# Tuning a minibinder against a RelE/ParE toxin

The starting design is a 94-residue helical minibinder that lies across the helices and a strand of its target, a type II toxin-antitoxin RelE/ParE family toxin from Bacteroidota.

Target: MKREIRLSKRAMQKLDSLLVYLEEEWSTKVKYEFVQKLDKSLKQIQKLPDSFPESEKIRGLRKCVVTKQTTVFYRYSEATIDVVTIFDNRKNPKSLKKETKE

Starting design: GARRKGALSKEEQRERYPSSDSGQLALFLVFFDVRTQIKDDPDLMRRFRAAYEEGYARYEAAKADPDATEADIRAVIDATMDELLGFLDEYEAQ

Modelled complex:
């Protein structure tokens, strides 16, 4: 039986914001390319959920690098892969602006 | 409405997002793409959002039904995706 992939409300919100950012600041094509990489990564997690390293910061979570900028954090059970959040280090221009201008 | 440049056709969206492993993600991605294209029409957006919420509820109900097969659940996903993409056709025809 294949584990069901579930995204938390937080992960869905992060994904929504990331896709808006990619489409607005880059292009629709870049957004679709990211979605394809995300889908491939989720399938890899589903096949071999133990193959990705545990997060050093958050006990019980594993991380999967989707791109150089984007990492998926997940946990799993016998029945599910639970994507807890998605992190992208370029998505927050306000945070970058704040850090670089000070 | 005006057709957005770079938007994938219905067939292209199905080919690029063929993941049946996460119905949640599949429905969300279609919702995202259509929302992006029709968001300047508030009346259509209201109907579209209601259709997404109702379709997602049908998907969740199918998953919870012990008698539903994988094919039954896939049919709900596919029917919901077709309905959501229909809002894009309506928008483009205006």
């Amino acid at each position: 039986m294949k584990r069901e992939i579930r995204l938390s409300k937080r992960a869905m919100q992060k994904l929504d914001s990331l896709l808006v950012y990619l489409e607005e600041e880059w292009s629709t094509k870049v957004k679709y390319e990211f979605v394809q990489k995300l889908d491939k990564s989720l399938k890899q997690i589903q096949k071999l959920p133990d193959s990705f390293p545990e997060s050093e910061k958050i006990r019980g979570l594993r991380k999967c690098v989707v791109t150089k900028q984007t990492t998926v954090f997940y946990r799993y059970s016998e029945a599910t892969i639970d994507v807890v959040t998605i992190f992208d280090n370029r998505k927050n221009p306000k945070s970058l602006k704040k850090e670089t201008k000070e | 409405g005006a057709r957005r440049k770079g938007a994938l056709s219905k067939e292209e969206q199905r080919e690029r997002y063929p993941s049946s492993d996460s119905g949640q993600l599949a429905l969300f991605l279609v919702f995202f793409d259509v929302r992006t294209q029709i968001k300047d029409d508030p009346d259509l957006m209201r109907r579209f959002r209601a259709a997404y919420e109702e379709g997602y509820a049908r998907y969740e109900a199918a998953k919870a039904d012990p008698d539903a097969t994988e094919a039954d659940i896939r049919a709900v996903i596919d029917a919901t995706m077709d309905e959501l993409l229909g809002f894009l056709d309506e928008y483009e025809a205006q």

The binder's second helix lays Leu25, Phe28, Leu29 and Phe32 on a greasy patch that includes target Leu7, Met12, Leu15, Leu19 and Val35, while its Gln24 hydrogen-bonds to the target backbone. Binder Asp21, Asp33, Arg35 and Lys63 form salt bridges with target Lys2, Lys31, Asp16 and Glu4, respectively.

Each mutant is built on the best design so far, called the parent sequence. Every structure and binding effect here is computed, not measured.

## 1. Arg4Ser, Leu8Asp, Arg35Lys, Lys63Glu

Introducing Arg4Ser, Leu8Asp, Arg35Lys and Lys63Glu sharply lowers predicted affinity. Lys35 still pairs with target Asp16, but the charge reversal at 63 breaks the bridge to target Glu4. That is a plausible cause, though four simultaneous changes leave it uncertain.

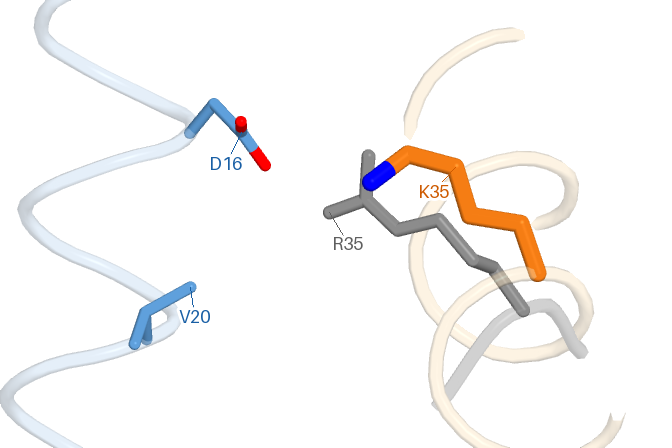
Arg35Lys beside target Asp16 and Val20, with the old side chain gray, the new one orange and target residues blue. The close-ups each come from a single predicted structure, whose polar contacts are dashed; the text follows the consensus of the predictions, so the two can differ.

## 2. Lys5Tyr, Arg35Tyr

If Lys5Tyr and Arg35Tyr go ahead, the parent sequence is expected to be much the better binder. The mutant cannot be placed reliably on the target, so its contacts are unknown, though neutral tyrosine cannot reproduce Arg35's salt bridge to target Asp16.

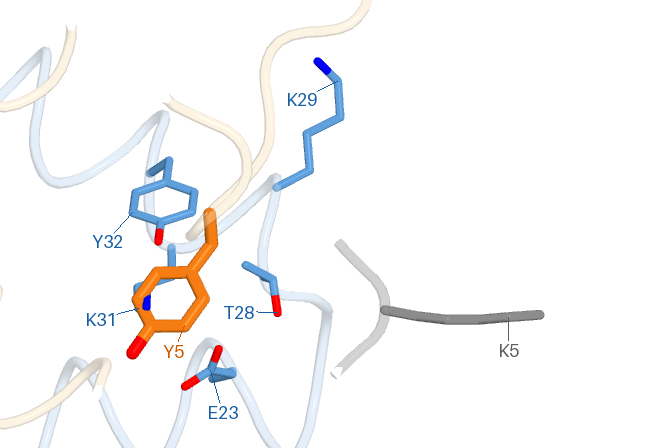
Lys5Tyr, laid onto the parent's pose, near target Glu23, Thr28 and Tyr32.

## 3. Leu8Val, Phe28Gln, Arg35Glu, Lys63Arg

With Leu8Val, Phe28Gln, Arg35Glu and Lys63Arg in place, the modelled binder falls far behind the parent sequence. Phe28 covers target Met12, Leu15 and Asp16, whereas polar Gln28 reaches only Met12. The bridges to target Asp16 and Glu4 also vanish and the pose shifts, so several losses may add up.

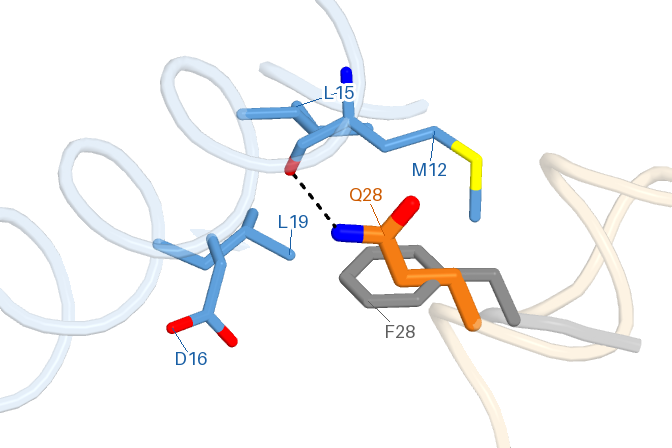
Phe28Gln with target Met12, Leu15, Asp16 and Leu19.

## 4. Arg16Lys, Phe28Met

Next come Arg16Lys and Phe28Met. This mutant is predicted to bind much more weakly. Lys16 meets target Tyr32, and Met28 still finds hydrophobic partners in target Leu7, Met12 and Leu15. The contacts offer no clear explanation, but a flexible chain may fill this patch less well than a ring.

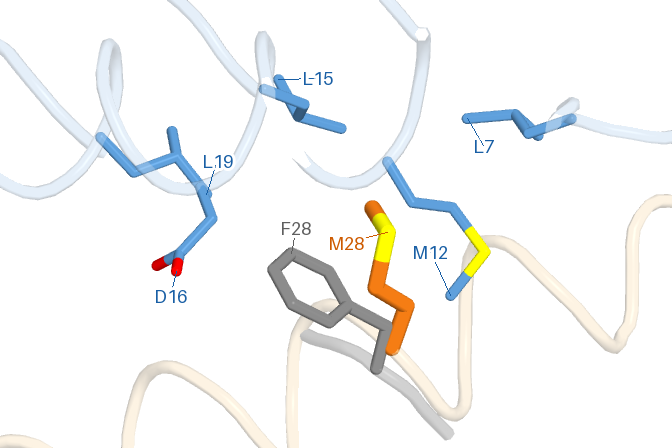
Phe28Met among target Leu7, Met12, Leu15 and Asp16.

## 5. Tyr17Phe, Asp33Asn

Introducing Tyr17Phe and Asp33Asn leaves predicted affinity about level, and neither is kept. Binder residue 17 lets go of target Tyr32 and Val35, while Asn33 holds target Lys31 by a hydrogen bond instead of a salt bridge. Neither original interaction seems essential.

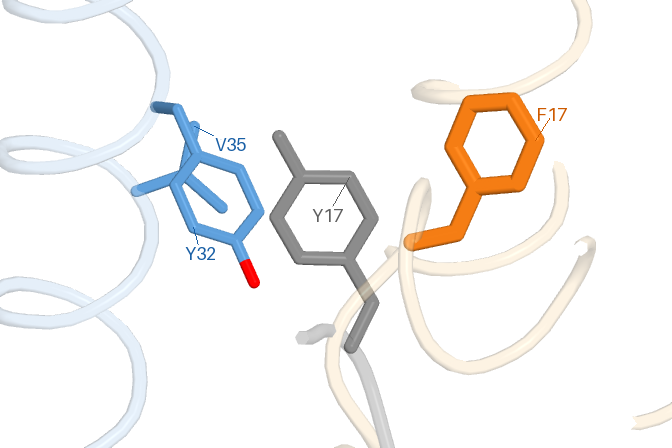
Tyr17Phe near target Tyr32 and Val35.

## 6. Asp21Asn, Thr80Val

If Asp21Asn and Thr80Val are made, the mutant is predicted to outbind the parent sequence. Binder loop residue 21 gives up target Lys2, instead hydrogen-bonding to target Asp39 and resting against Leu42 and Lys43. A neutral amide probably approaches that acid more easily than aspartate can. Val80, in the fourth helix, makes no lasting target contact. Both changes carry forward.

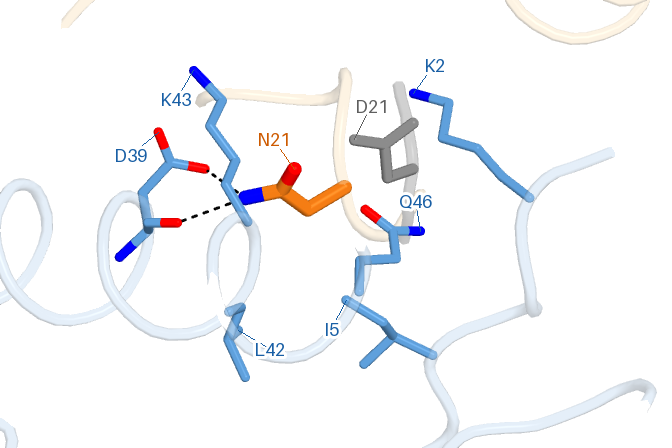
Asp21Asn with target Lys2, Asp39, Leu42 and Lys43.

## 7. Pro18Gly, Phe32Gln

With Pro18Gly and Phe32Gln in place, the binder is computed to beat the parent sequence, and both are kept. Gln32 covers less surface than phenylalanine but stays on target Leu19 and adds a hydrogen bond to target Lys31. Gly18 loses proline's contacts with target Val35 and Asp39.

Elsewhere, binder Asn21 loses a hydrogen bond to target Asp39, but binder Arg4 now pairs with target Glu23, and the Leu8 backbone bonds to target Tyr32. The gain may therefore be partly indirect.

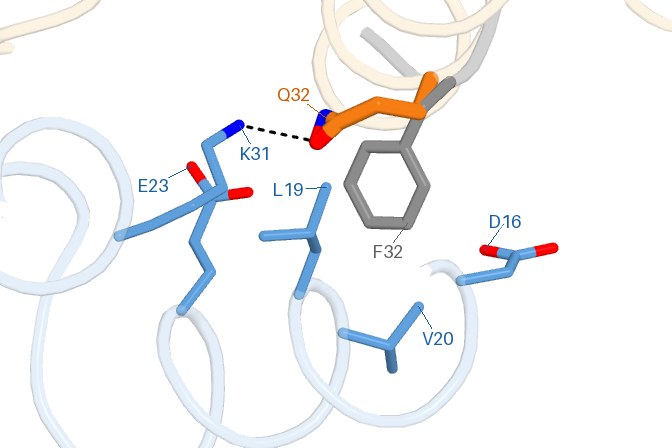
Phe32Gln with target Asp16, Leu19, Val20 and Lys31.

## 8. Arg4Leu, Ala7Ile, Tyr17Phe, Ser20Ala

This mutant combines Arg4Leu, Ala7Ile, Tyr17Phe and Ser20Ala. Its predicted binding is far weaker. Phe17 settles on target Val35, but Leu4 cannot pair with target Glu23, and the backbone bond to target Tyr32 disappears. The binder's opening loop seems to have lost its anchors.

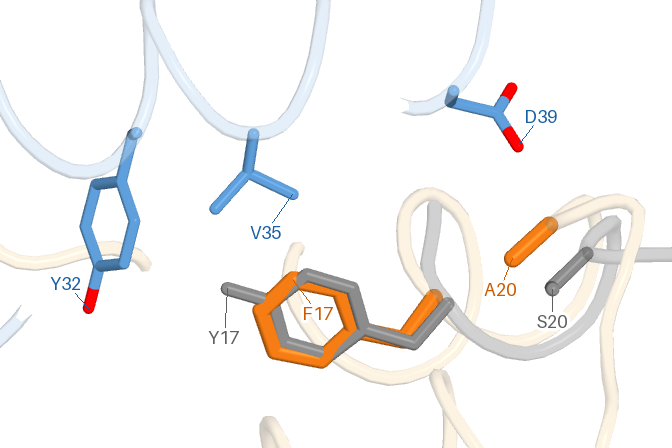
Tyr17Phe and Ser20Ala near target Tyr32, Val35 and Asp39.

## 9. Asn21His, Arg35Leu

Introducing Asn21His and Arg35Leu lowers computed affinity. His21 looks comfortable, hydrogen-bonding to target Asp39 and Gln46. Uncharged Leu35 forfeits the bridge to target Asp16, making it the likelier cause.

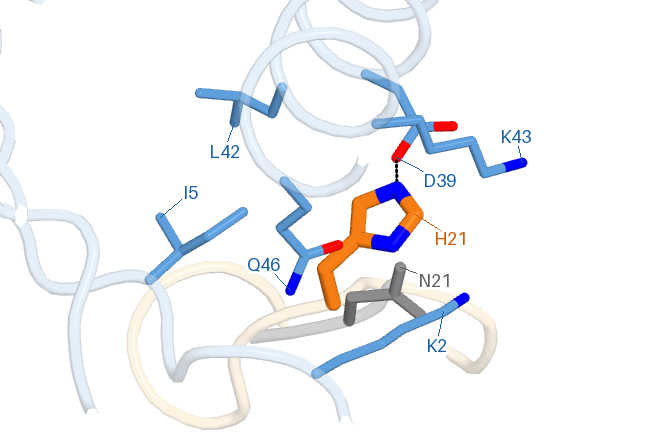
Asn21His with target Ile5, Asp39, Lys43 and Gln46.

## 10. Gln13Leu, Asp41Ser

If Gln13Leu and Asp41Ser go ahead, the mutant is expected to match the parent sequence, which stays. In the binder's first helix, Leu13 gains contact with target Tyr32 and Arg16 with target Gln36, while loop residue 41 has no stable partner before or after. Extra contacts need not bring a net gain.

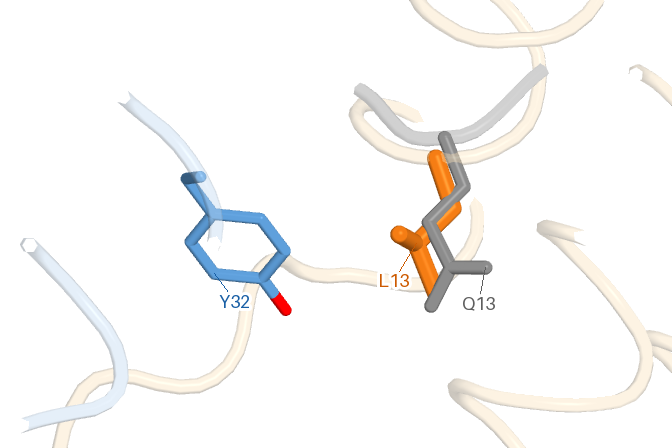
Gln13Leu beside target Tyr32.

## 11. Arg16Ser, Gln24Tyr

With Arg16Ser and Gln24Tyr in place, predicted binding drops steeply. Gln24 hydrogen-bonds to the backbone of target Leu7, whereas bulky Tyr24 only grazes that strand. Ser16 gives up only faint contacts, so the missing bond probably matters more.

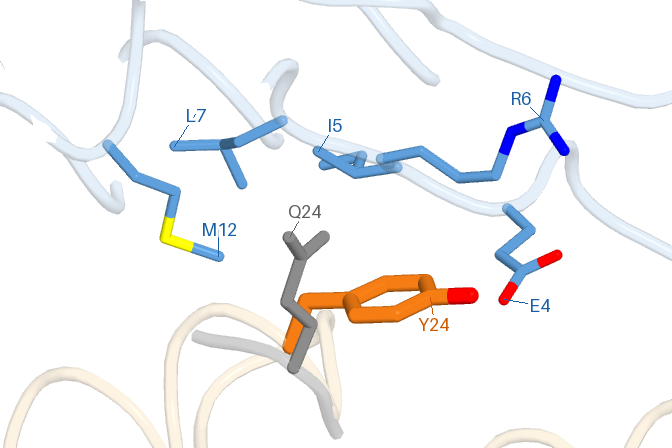
Gln24Tyr along target Glu4, Ile5, Arg6 and Leu7.

## 12. Arg4Lys, Ser22Leu

Here the changes are Arg4Lys and Ser22Leu. Modelled binding is much weaker. Lys4 preserves the bridge to target Glu23, but residue 22 moves from target Ile5 to Leu42, and binder Asn21 loses target Lys43 and Gln46. Leucine may be too large for this loop to sit as before.

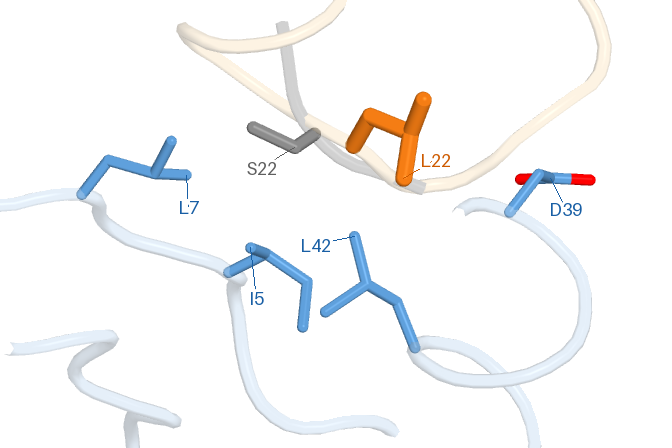
Ser22Leu with target Ile5, Leu7, Asp39 and Leu42.

## 13. Ala7Met, Arg16Gln

Introducing Ala7Met and Arg16Gln keeps predicted affinity about the same, so the parent sequence stands. Both positions only brush the target, before and after. Binder Asp33 loses its bridge to target Lys31, again suggesting that this pair is dispensable.

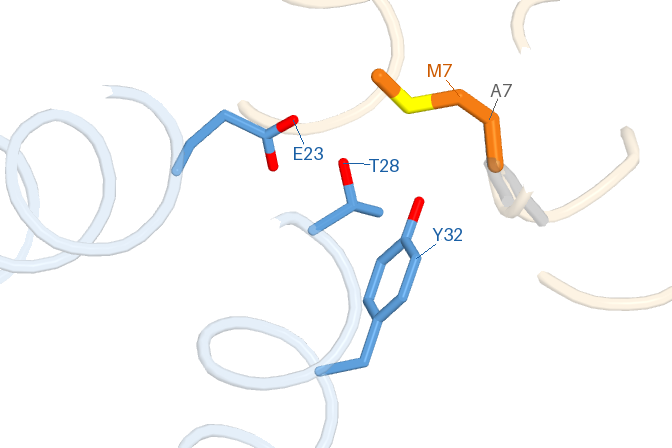
Ala7Met near target Glu23, Thr28 and Tyr32.

## 14. Arg4Thr, Tyr17Met, Asn21Asp, Lys63Glu

If Arg4Thr, Tyr17Met, Asn21Asp and Lys63Glu are made, the parent sequence is predicted to remain the stronger binder. Met17 rests on target Tyr32 and Val35, and Asp21 regains target Lys2. However, two salt bridges go, leaving binder Glu63 near target Glu4 and binder Asp33 near target Glu23. These like charges plausibly repel.

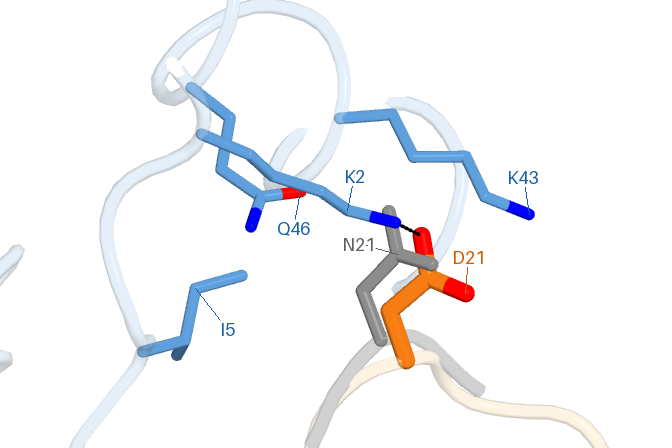
Asn21Asp with target Lys2, Ile5, Lys43 and Gln46.

## 15. Leu25Met, Thr36Phe

With Leu25Met and Thr36Phe in its second helix, the binder is expected to underperform the parent sequence. Met25 engages target Leu7 and Leu15 more fully, and Phe36 spans target Glu23 and Glu24, while binder Arg4 loses its packing against Glu23. These mostly added contacts do not readily explain the decline.

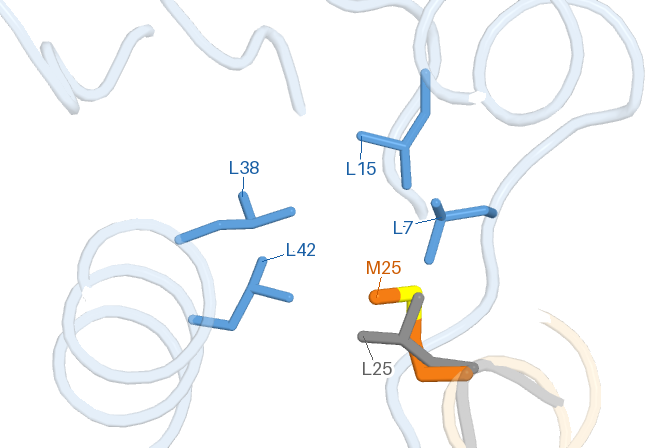
Leu25Met among target Leu7, Leu15, Leu38 and Leu42.

## 16. Ala7Leu, Arg16Gln

Now take Ala7Leu and Arg16Gln. This mutant is predicted to bind more weakly than the parent sequence. It differs from mutant 13 only at position 7, so branched leucine seems less welcome there than methionine. Both skim target Glu23, Thr28 and Tyr32, and the contacts do not show why.

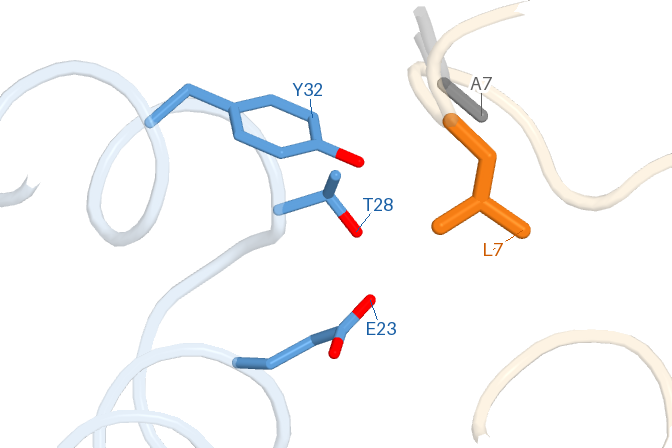
Ala7Leu near target Glu23, Thr28 and Tyr32.

## 17. Gln13Leu, Arg16Leu, Ser19Gln, Asn21Pro

Introducing Gln13Leu, Arg16Leu, Ser19Gln and Asn21Pro raises predicted affinity, and all four carry forward. Both leucines lie against target Tyr32, which binder Asp33 releases. Gln19 makes a backbone hydrogen bond with target Lys43, and Pro21 nestles among target Ile5, Asp39, Leu42 and Lys43. Hydrophobic cover for the tyrosine ring and a stiffer loop may both help, but no single change can claim the credit.

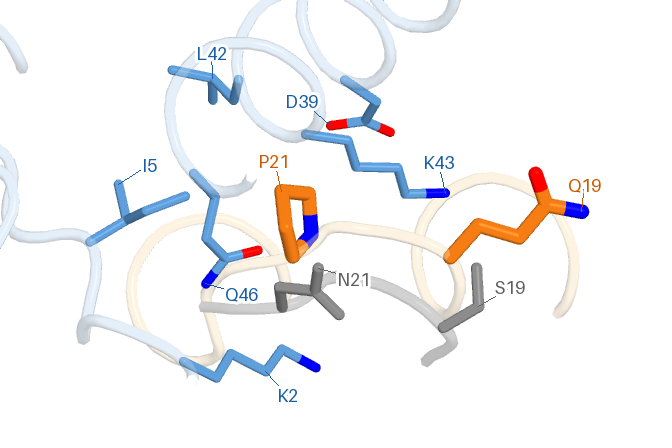
Asn21Pro and Ser19Gln with target Ile5, Asp39, Leu42 and Lys43.

## 18. Gln32Ile, Arg35His

If Gln32Ile and Arg35His go ahead, the parent sequence is expected to bind better than the mutant. Ile32 cannot hydrogen-bond to target Lys31 and instead sits against charged target Asp16. Shorter, mostly neutral His35 loses the bridge to that same aspartate. Either loss could matter.

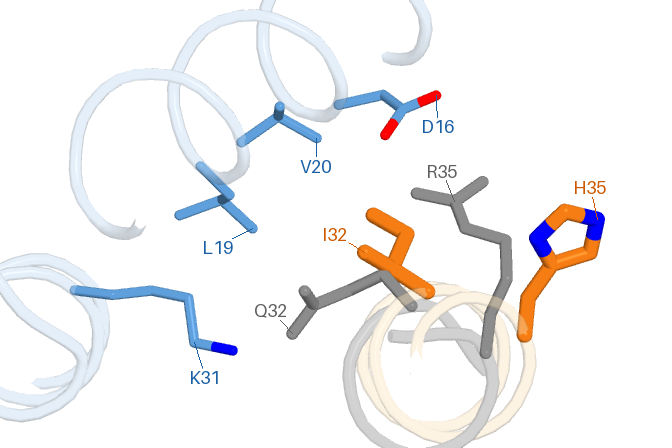
Gln32Ile and Arg35His with target Asp16, Leu19, Val20 and Lys31.

## The best design

Mutant 17 is the best overall, with far better predicted binding than the start. It carries Gln13Leu, Arg16Leu, Pro18Gly, Ser19Gln, Asp21Pro (by way of asparagine), Phe32Gln and Thr80Val.

Final design: GARRKGALSKEELRELYGQSPSGQLALFLVFQDVRTQIKDDPDLMRRFRAAYEEGYARYEAAKADPDATEADIRAVIDAVMDELLGFLDEYEAQ

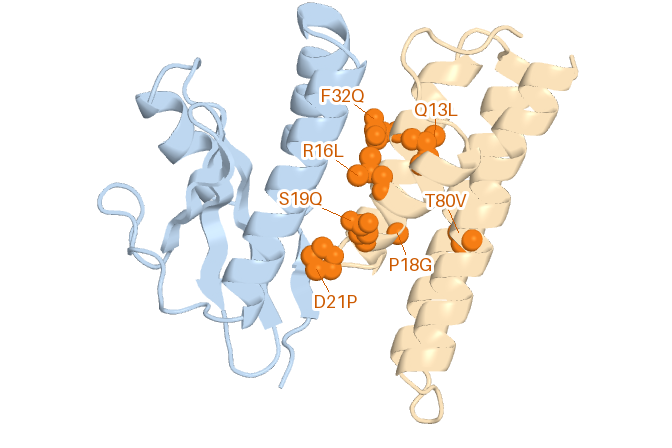
The final complex, with the target pale blue, the binder pale orange and side chains that differ from the start as orange spheres.

## What this target wants

Because the changes come in groups, lessons about single positions are inferences. At the center, the predictions favor a hydrophobic helix face, with aromatic Phe28 over target Met12 and Leu15, Leu25 on target Leu7 and Leu29 on target Val35. Beside it, small Ser22 and polar Gln24 hydrogen-bond to the backbone of the target's strand.

Around that core, they favor positive side chains facing the target's acids: binder Arg4, Arg35 and Lys63 opposite Glu23, Asp16 and Glu4. The favored design also offers leucines at 13 and 16 to target Tyr32, glutamine at 32 to target Lys31, and an uncharged residue at 21, here proline, beside target Asp39.

The predictions argue against replacing the ring at binder position 28, adding bulk at 22 or 24, or disturbing the three basic anchors, particularly by setting an acid opposite one of the target's own.